The site addressed here on FliS, a flagellar secretion chaperone from Leptospiraceae, poses a mixed chemical problem. Its helices and loops set nonpolar side chains among polar and charged ones, so a nanobody must cover greasy surface without stranding groups that need water or a partner.

Target sequence: MSLARKTGASAYNEYKANEISTVSQIKLIVMLFDGAIRFLGVAKDNMTPRKYDVVNANIIKTQDIITELLLSLNMEEGKEVANNLLSLYIYLKKRLLEANMRKDKAIIEECIKILGELKHSWEDLEKKEPQAPSQSAGSRPTGISITG

Starting nanobody: QVQLQESGGGLVQAGGSLRLSCAASGRTFSIRAVGWYRQAPGKEREFVATILSTDIMLYADSVKGRFTISRDNAKNTVYLQMNSLKPEDTAVYYCAALKRLRAFGGSFTPEDWDYWGQGTQVTVSS

Predicted starting complex, target first:
């Protein structure tokens, strides 16, 4: 890379930091929650018999998002947290099925609240991910020799 | 196995538009995300945009508002509409496909993607 030849440990560290922290899949997970909440908002706002096709489509889109979130879990890496999320995603899928069958706005509002709490938890993880450990305990940039 | 073929690249003046296509074939039902990366001369491959099977879309900050990703499921094709092109958009653009998101420890580095196309050149002259 021509950028790697700009010399200086500071330039190297900035280059590596940008490469590592530019985009993470936690950001995508947060956007999945945000999309699910938006789809359920549309379903809630269109809960009239003339627009039940809109309600159905948006609940199905939300179900697909929850399936994607469920498939993204790694039970070995996530341990107890992954088990808790799995149970909650299954609960949400069951509630949304019921909401669609009964055309029940109150169930949709319950699901929006739960998804919002989950989104907030993942947003907290996203904020912590770019943190460097203590900023090198004093923010002194140093040259770094990397030898195996 | 999935194969990806990009098309639509070319030469365009600054301010112009191009639409890239990524046609997928093979076991396309296994794909959870399709994305675009680009690589300028002397630089590493960088993320541009992705569209999930759920139609959720993510864009790099440098292209938000100018680029639009979309999908035609009937054609198994993902598009990248690039408007208001700048000379710094000059790069080889690669289509990539991902079989599974990773909630824990995943990133959008090129190593996370399972399939890649061969790339299409986009050149934006001033």
């Amino acid at each position: 890379m021509s950028l790697a030849r700009k010399t200086g440990a500071s330039a190297y560290n900035e280059y590596k930091a940008n490469e590592i922290s530019t985009v993470s899949q936690i950001k995508l997970i947060v956007m999945l929650f945000d999309g699910a909440i938006r789809f359920l908002g549309v379903a809630k706002d269109n809960m009239t018999p003339r627009k039940y096709d809109v309600v159905n489509a948006n609940i199905i889109k939300t179900q697909d998002i929850i399936t994607e979130l469920l498939l993204s879990l790694n039970m070995e890496e996530g341990k107890e947290v992954a088990n808790n999320l799995l149970s909650l995603y299954i609960y949400l899928k069951k509630r949304l099925l019921e909401a669609n069958m009964r055309k029940d706005k109150a169930i949709i509002e319950e699901c929006i609240k739960i998804l919002g709490e989950l989104k907030h938890s993942w947003e907290d993880l996203e904020k912590k991910e770019p943190q460097a450990p203590s900023q090198s305990a004093g923010s002194r940039p140093t040259g770094i020799s990397i030898t195996g | 196995q999935v194969q990806l073929q990009e098309s639509g690249g070319g030469l365009v003046q600054a301010g112009g538009s191009l639409r890239l296509s990524c046609a997928a074939s093979g076991r396309t039902f296994s794909i959870r995300a399709v994305g675009w990366y680009r690589q300028a001369p002397g630089k590493e491959r960088e993320f541009v945009a992705t569209i999930l099977s759920t139609d959720i879309m993510l864009y790099a900050d440098s292209v938000k508002g100018r680029f639009t990703i979309s999908r035609d499921n009937a054609k198994n094709t993902v598009y990248l509409q690039m408007n208001s092109l700048k000379p710094e958009d000059t790069a080889v653009y690669y289509c990539a496909a991902l079989k599974r998101l990773r909630a824990f420890g995943g990133s959008f580095t090129p190593e996370d993607w399972d399939y890649w196309g061969q790339g299409t050149q986009v050149t934006v002259s001033s």

All structures here are computed, and each verdict on binding comes from scoring a predicted interface, with nothing measured. Numbering is sequential along each chain and follows no antibody scheme. Residues belong to the nanobody unless assigned to FliS, the target.

At the start, L52, I56 and L58 of CDR2 cover the target's L28, M31 and L32, while CDR3 reaches its Q25, S72 and W122. Each candidate is made from, and compared with, the best design so far, called the incumbent.

Problem: What does F108→Q do in CDR3?

Solution: The candidate is predicted to bind more weakly. F108 lies against the target's V23, S24, Q25 and L28, a partly nonpolar patch that an amide probably covers less well than a ring. No reliable pose emerges for the glutamine variant.

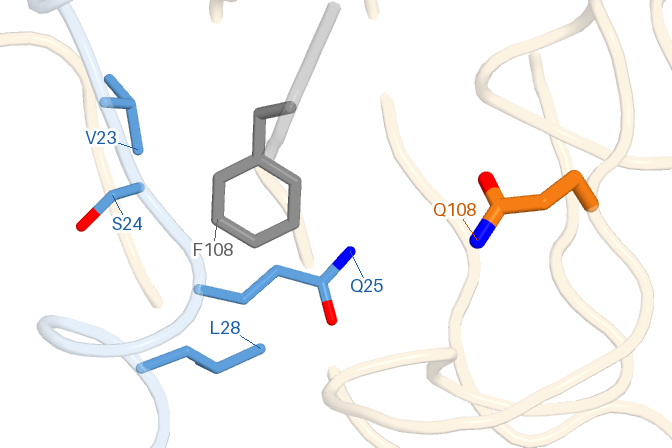
F108→Q is overlaid on the earlier pose, with the old side chain gray, the new one orange, and FliS V23, S24, Q25 and L28 blue. These views use one predicted model apiece and draw its polar contacts as dashes; the description keeps to bonds found in a majority of the models.

Problem: How does L58→N fare in CDR2?

Solution: It is far inferior by the score. Leucine rests on the target's L28 and M31, and asparagine plausibly gives up that packing without a compensating interaction, though the candidate cannot be placed with confidence.

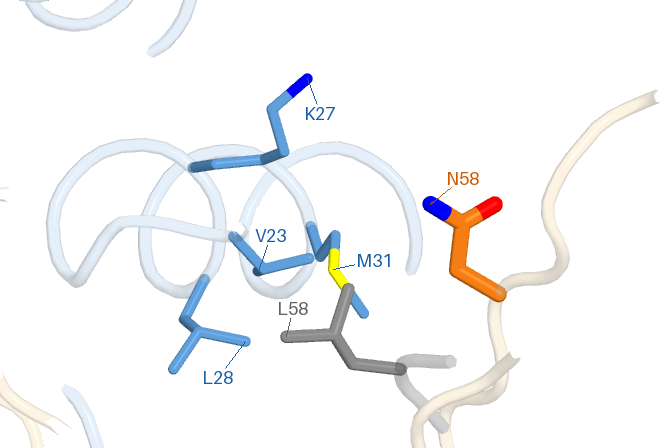
L58→N is shown beside FliS V23, K27, L28 and M31.

Problem: What follows from R100→G in CDR3?

Solution: Predicted binding is much weaker. R100 only grazes the target's L71, and the new pose is uncertain, so contacts do not explain the loss. Glycine may leave the loop too flexible.

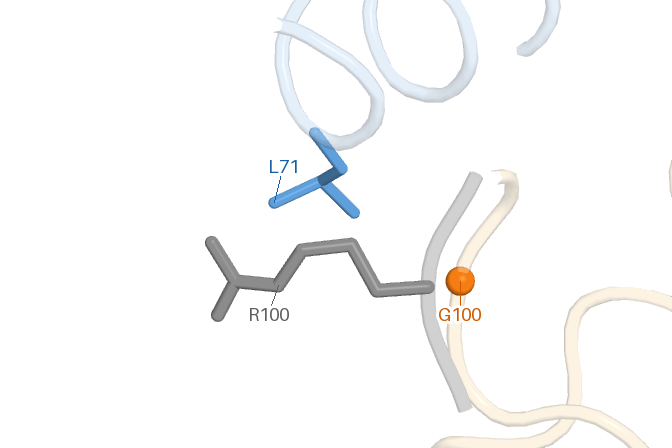
R100→G appears near FliS L71.

Problem: What about L52→E + L101→W, in CDR2 and CDR3?

Solution: The pair is far inferior by the score. L52 sits on the target's L28 and L32, and L101 on its E68. Burying a carboxylate could be costly, as could fitting in a bulky indole, but there is no dependable pose and neither substitution is tested alone.

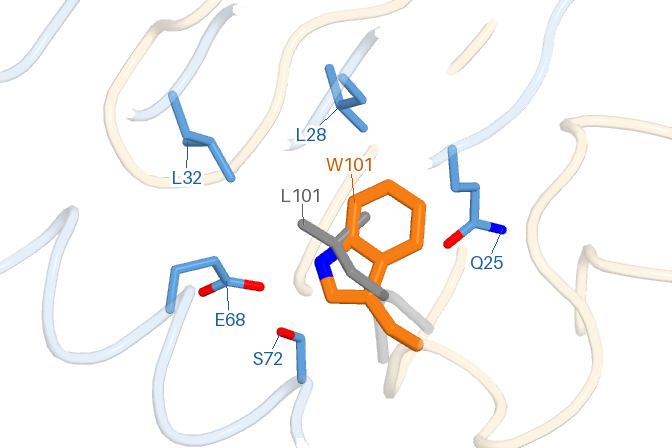
L101→W is overlaid on the earlier pose among FliS Q25, L28, L32, E68 and S72.

Problem: How does A33→L + S53→R, in CDR1 and CDR2, compare?

Solution: This candidate is predicted to bind more tightly and becomes the incumbent. L33 brushes the target's L28, where alanine has no steady contact, while R53, like serine, only skims its E68. The pose shifts, bringing L101 onto FliS Q25 and I29 and ending the packing of R32 against FliS E68. The benefit may therefore be indirect, and it belongs to the pair.

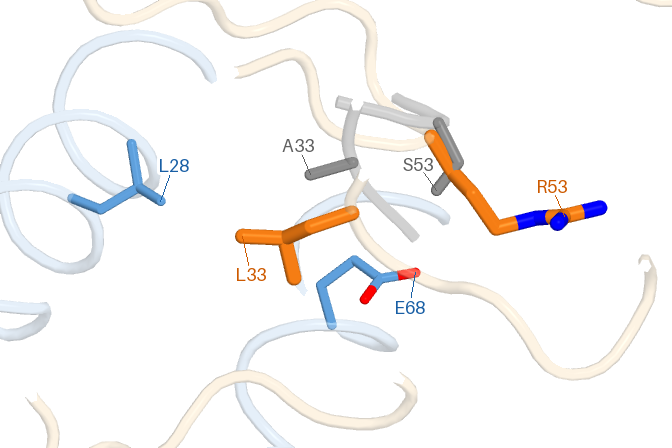
A33→L + S53→R is shown with FliS L28 and E68.

Problem: What comes of R53→G + T109→G?

Solution: The candidate is expected to bind far more weakly. R53 has only a marginal contact with FliS E68, and T109 in CDR3 has no steady partner. With the new pose unresolved, contacts say little, though two glycines might loosen the loops.

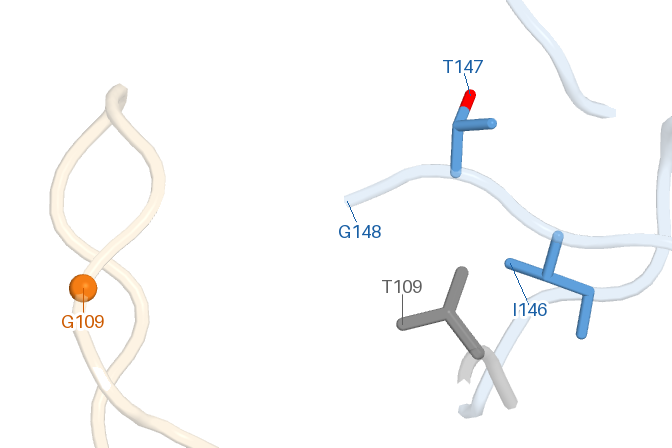
T109→G is overlaid on the earlier pose near FliS I146, T147 and G148.

Problem: What is the effect of R32→S in CDR1?

Solution: It is superior by the score and is carried forward. In the incumbent, R32 forms a salt bridge with the target's E68. Serine hydrogen-bonds to that glutamate instead, and in a shifted pose R53 packs against it and takes over the bridge, while L101 leaves FliS I29. The smaller residue seems to let the two positions share one carboxylate.

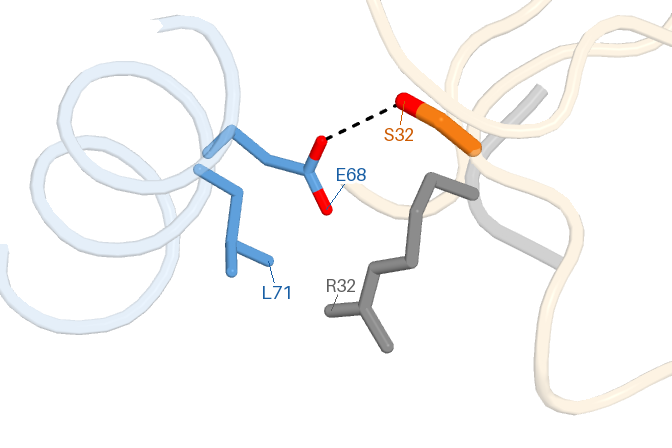
R32→S appears beside FliS E68 and L71.

Problem: Where does R102→Y in CDR3 rank?

Solution: It is far inferior by the score. R102 hydrogen-bonds to the target's Q25 through backbone, which tyrosine could in principle also do, so that contact does not explain the result. The candidate has no trustworthy pose, and the ring may disturb the loop's fit.

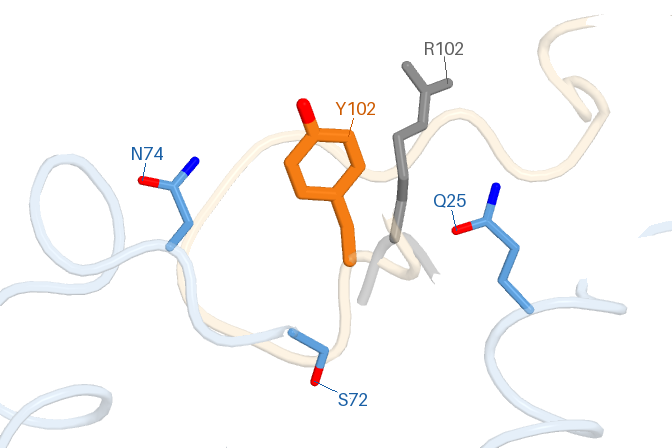
R102→Y is shown with FliS Q25, S72 and N74.

Problem: What happens with S32→T + L58→V?

Solution: Modelled binding is weaker. T32 keeps the hydrogen bond to the target's E68, although the pose moves and R53 stops packing there. L58 in the incumbent touches FliS K27, L28 and M31, whereas the shorter valine reaches only the methionine. Either loss could contribute.

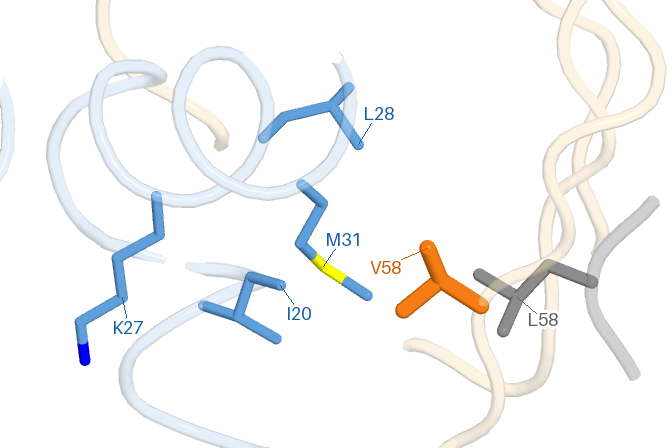
L58→V appears among FliS I20, K27, L28 and M31.

Problem: And L58→D + S107→K, in CDR2 and CDR3?

Solution: This pair is predicted to bind far more tightly, making it the new incumbent. D58 gives up the target's L28 but still lies against its K27 and M31, adding a salt bridge to that lysine. Position 107 trades a backbone hydrogen bond to FliS Q25 for packing on FliS S24.

As the pose adjusts, F47, T54 and L101 gain the target's T22, L32 and I29 respectively, while F104 leaves its L73, G78 and V81. Charge pairing could explain why aspartate suits a position where neutral asparagine does poorly, but its share of the gain cannot be separated from that of K107.

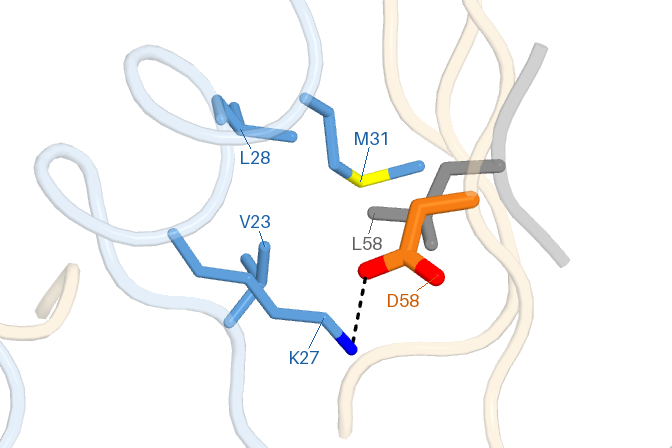
L58→D is shown beside FliS V23, K27, L28 and M31.

Problem: How does I56→M + D58→Q fare in CDR2?

Solution: By the score, it is far inferior. M56 keeps isoleucine's contacts with the target's M31 and L32 and adds its G35 and I65. Q58, however, retains only FliS M31, and F47 comes off FliS T22. Losing the salt bridge may outweigh the extra packing.

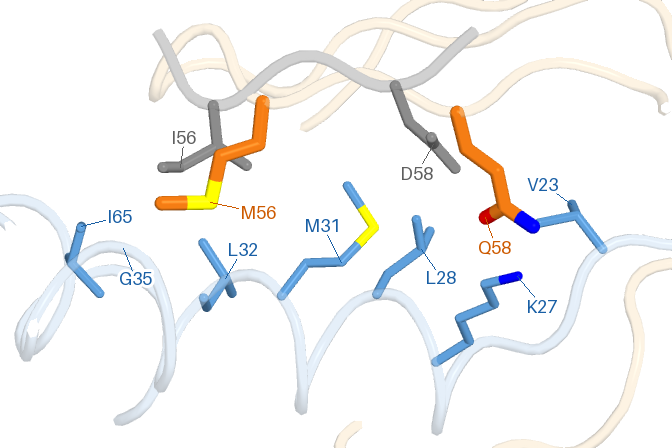
I56→M + D58→Q appears with FliS K27, M31, L32, G35 and I65.

Problem: What does T54→N + G105→S do, in CDR2 and CDR3?

Solution: Predicted binding weakens greatly. T54 lies against the target's L32, I65 and E68, while asparagine keeps only the isoleucine. S105, like glycine, hardly meets FliS. A103 and F104 gain packing as R53 and L101 lose some, apparently a poor exchange.

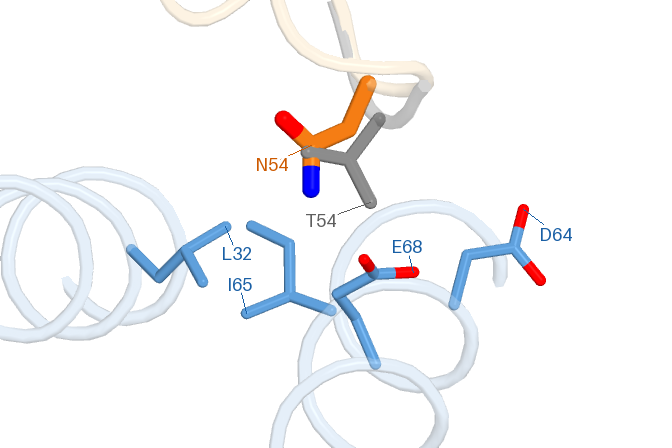
T54→N is shown among FliS L32, D64, I65 and E68.

Problem: What about G106→L in CDR3?

Solution: The candidate is far inferior by the score. G106 shares a main-chain hydrogen bond with the target's Q25, which leucine merely brushes. The pose changes, and L101 loses FliS Q25, L28 and I29. Glycine probably permits a close approach or backbone shape that leucine cannot match.

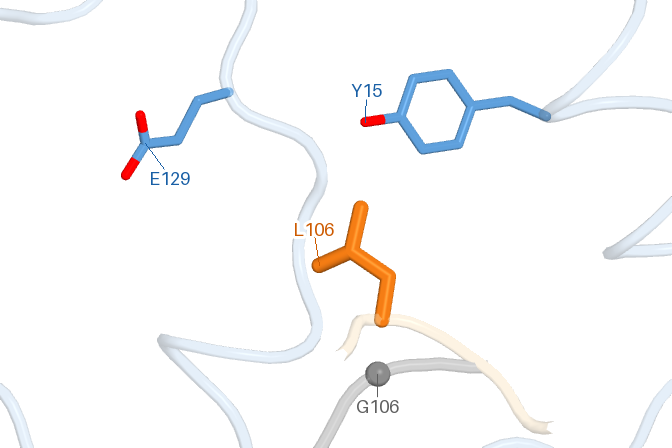
G106→L appears with FliS Y15 and E129.

Problem: How does G105→L + F108→Y compare?

Solution: It is predicted to bind much more weakly. Y108 keeps the main-chain bond to the target's V23 and adds a hydrogen bond to its Q25, but no longer packs against its V23 or L28. Position 105 remains marginal. In the altered pose, framework E46 and F47 reach FliS I20, while A103 loses its backbone bond to FliS W122. Either substitution might unseat the loop.

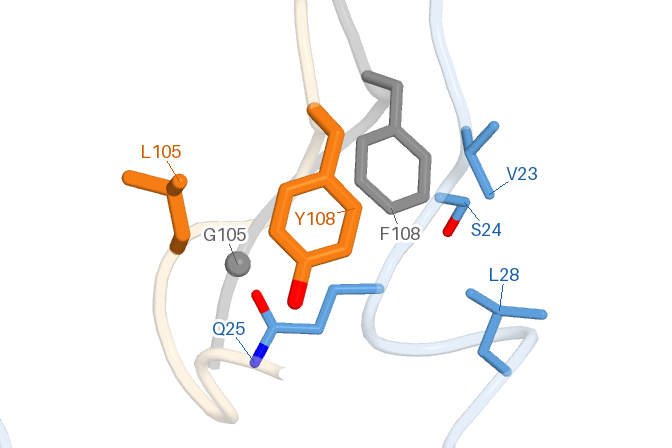
G105→L + F108→Y is shown with FliS V23, S24, Q25 and L28.

Problem: What follows from L98→V + A103→R in CDR3?

Solution: The result is far inferior by the score. L98 has no lasting target contact, whereas A103 nestles against FliS S72 and bonds through backbone to both that serine and FliS W122. Arginine may be too large here, but the pose is uncertain and valine could also alter the loop's support.

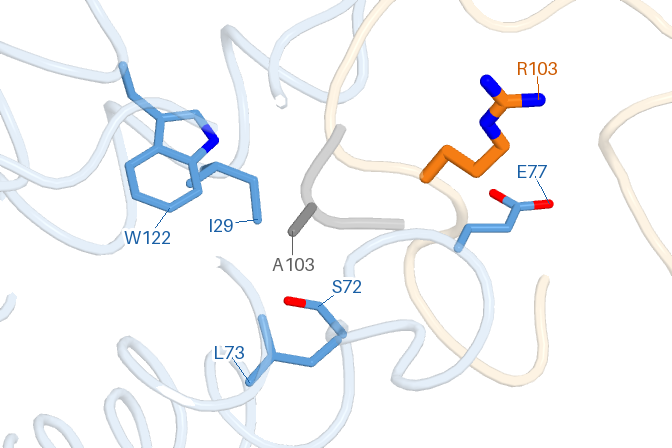
A103→R is overlaid on the earlier pose near FliS S72, L73, E77 and W122.

Problem: What is the effect of R53→E?

Solution: Much weaker binding is predicted. Arginine packs and pairs its charge with the target's E68, while glutamate finds no steady partner, as like-charge repulsion would suggest. The pose also moves, taking T54 away from FliS L32 and E68.

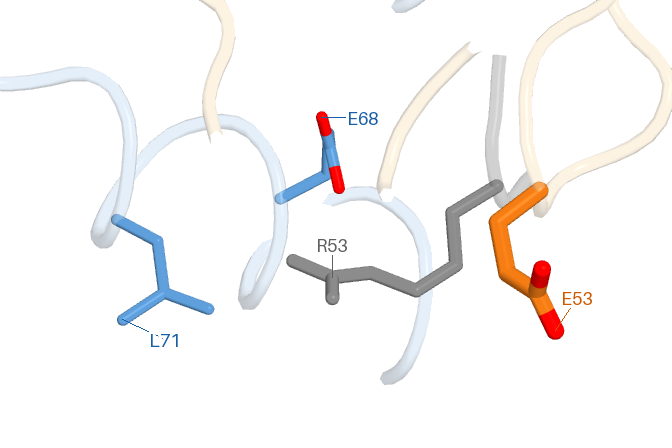
R53→E appears beside FliS E68 and L71.

Problem: Where does G105→P + K107→S rank?

Solution: It is far inferior by the score. Proline turns a glancing touch on the target's I26 into packing, and position 107 moves from its S24 to its T22. However, R102 and A103 lose their backbone bonds to FliS Q25 and S72 respectively, suggesting that the shifted loop fits less well.

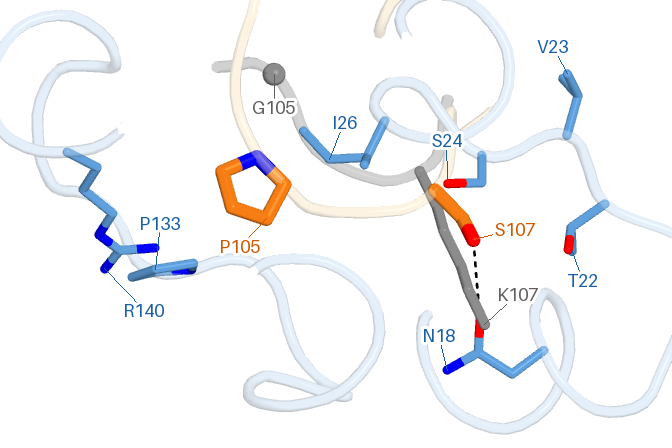
G105→P + K107→S is shown with FliS T22, V23, S24 and I26.

Problem: What happens with T50→Y + K107→H, in CDR2 and CDR3?

Solution: The candidate is predicted to bind far more weakly. Y50 keeps threonine's contact with the target's L28 and adds its V23, while H107 keeps FliS S24 and adds FliS T22 and E129. Meanwhile F47, T54 and L101 lose the target's T22, L32 and Q25 respectively. The new rings may gain contact at the expense of other positions.

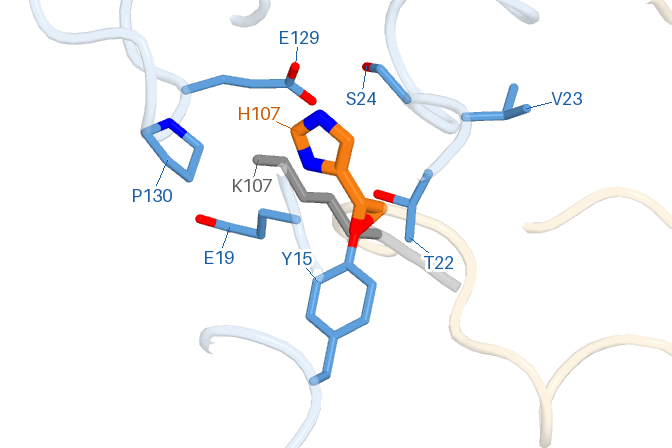
K107→H appears among FliS T22, V23, S24 and E129.

The best design overall carries R32→S + A33→L + S53→R + L58→D + S107→K. It is predicted to bind far more tightly than the start, with a confidently modelled interface.

Final sequence: QVQLQESGGGLVQAGGSLRLSCAASGRTFSISLVGWYRQAPGKEREFVATILRTDIMDYADSVKGRFTISRDNAKNTVYLQMNSLKPEDTAVYYCAALKRLRAFGGKFTPEDWDYWGQGTQVTVSS

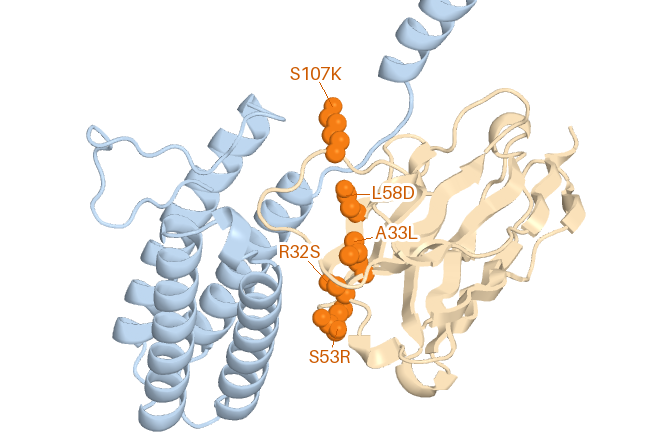
The whole final complex shows FliS in pale blue and the nanobody in pale orange, with side chains that differ from the start as orange spheres.

Against this target, the predictions favor a nonpolar core flanked by matched charges. L52, I56, L101 and F108 cover the target's V23, L28, I29, M31 and L32, helped by compact threonines at 50 and 54, while F104 lies on its L85, W122 and L125. Framework E46 and F47 meet the loop around FliS S21. The target's E68 is best served by a positive residue at 53 with a small hydrogen-bonding one at 32, and its K27 by aspartate at 58, accompanied by lysine at 107.

In CDR3, the predictions favor keeping R100, R102 and the small A103, G105 and G106, along with the backbone bonds to FliS V23, Q25, S72 and W122. They disfavor a negative charge at 53, neutral amides at 58 or 108, and added bulk at the loop's small positions, even when it brings new contacts.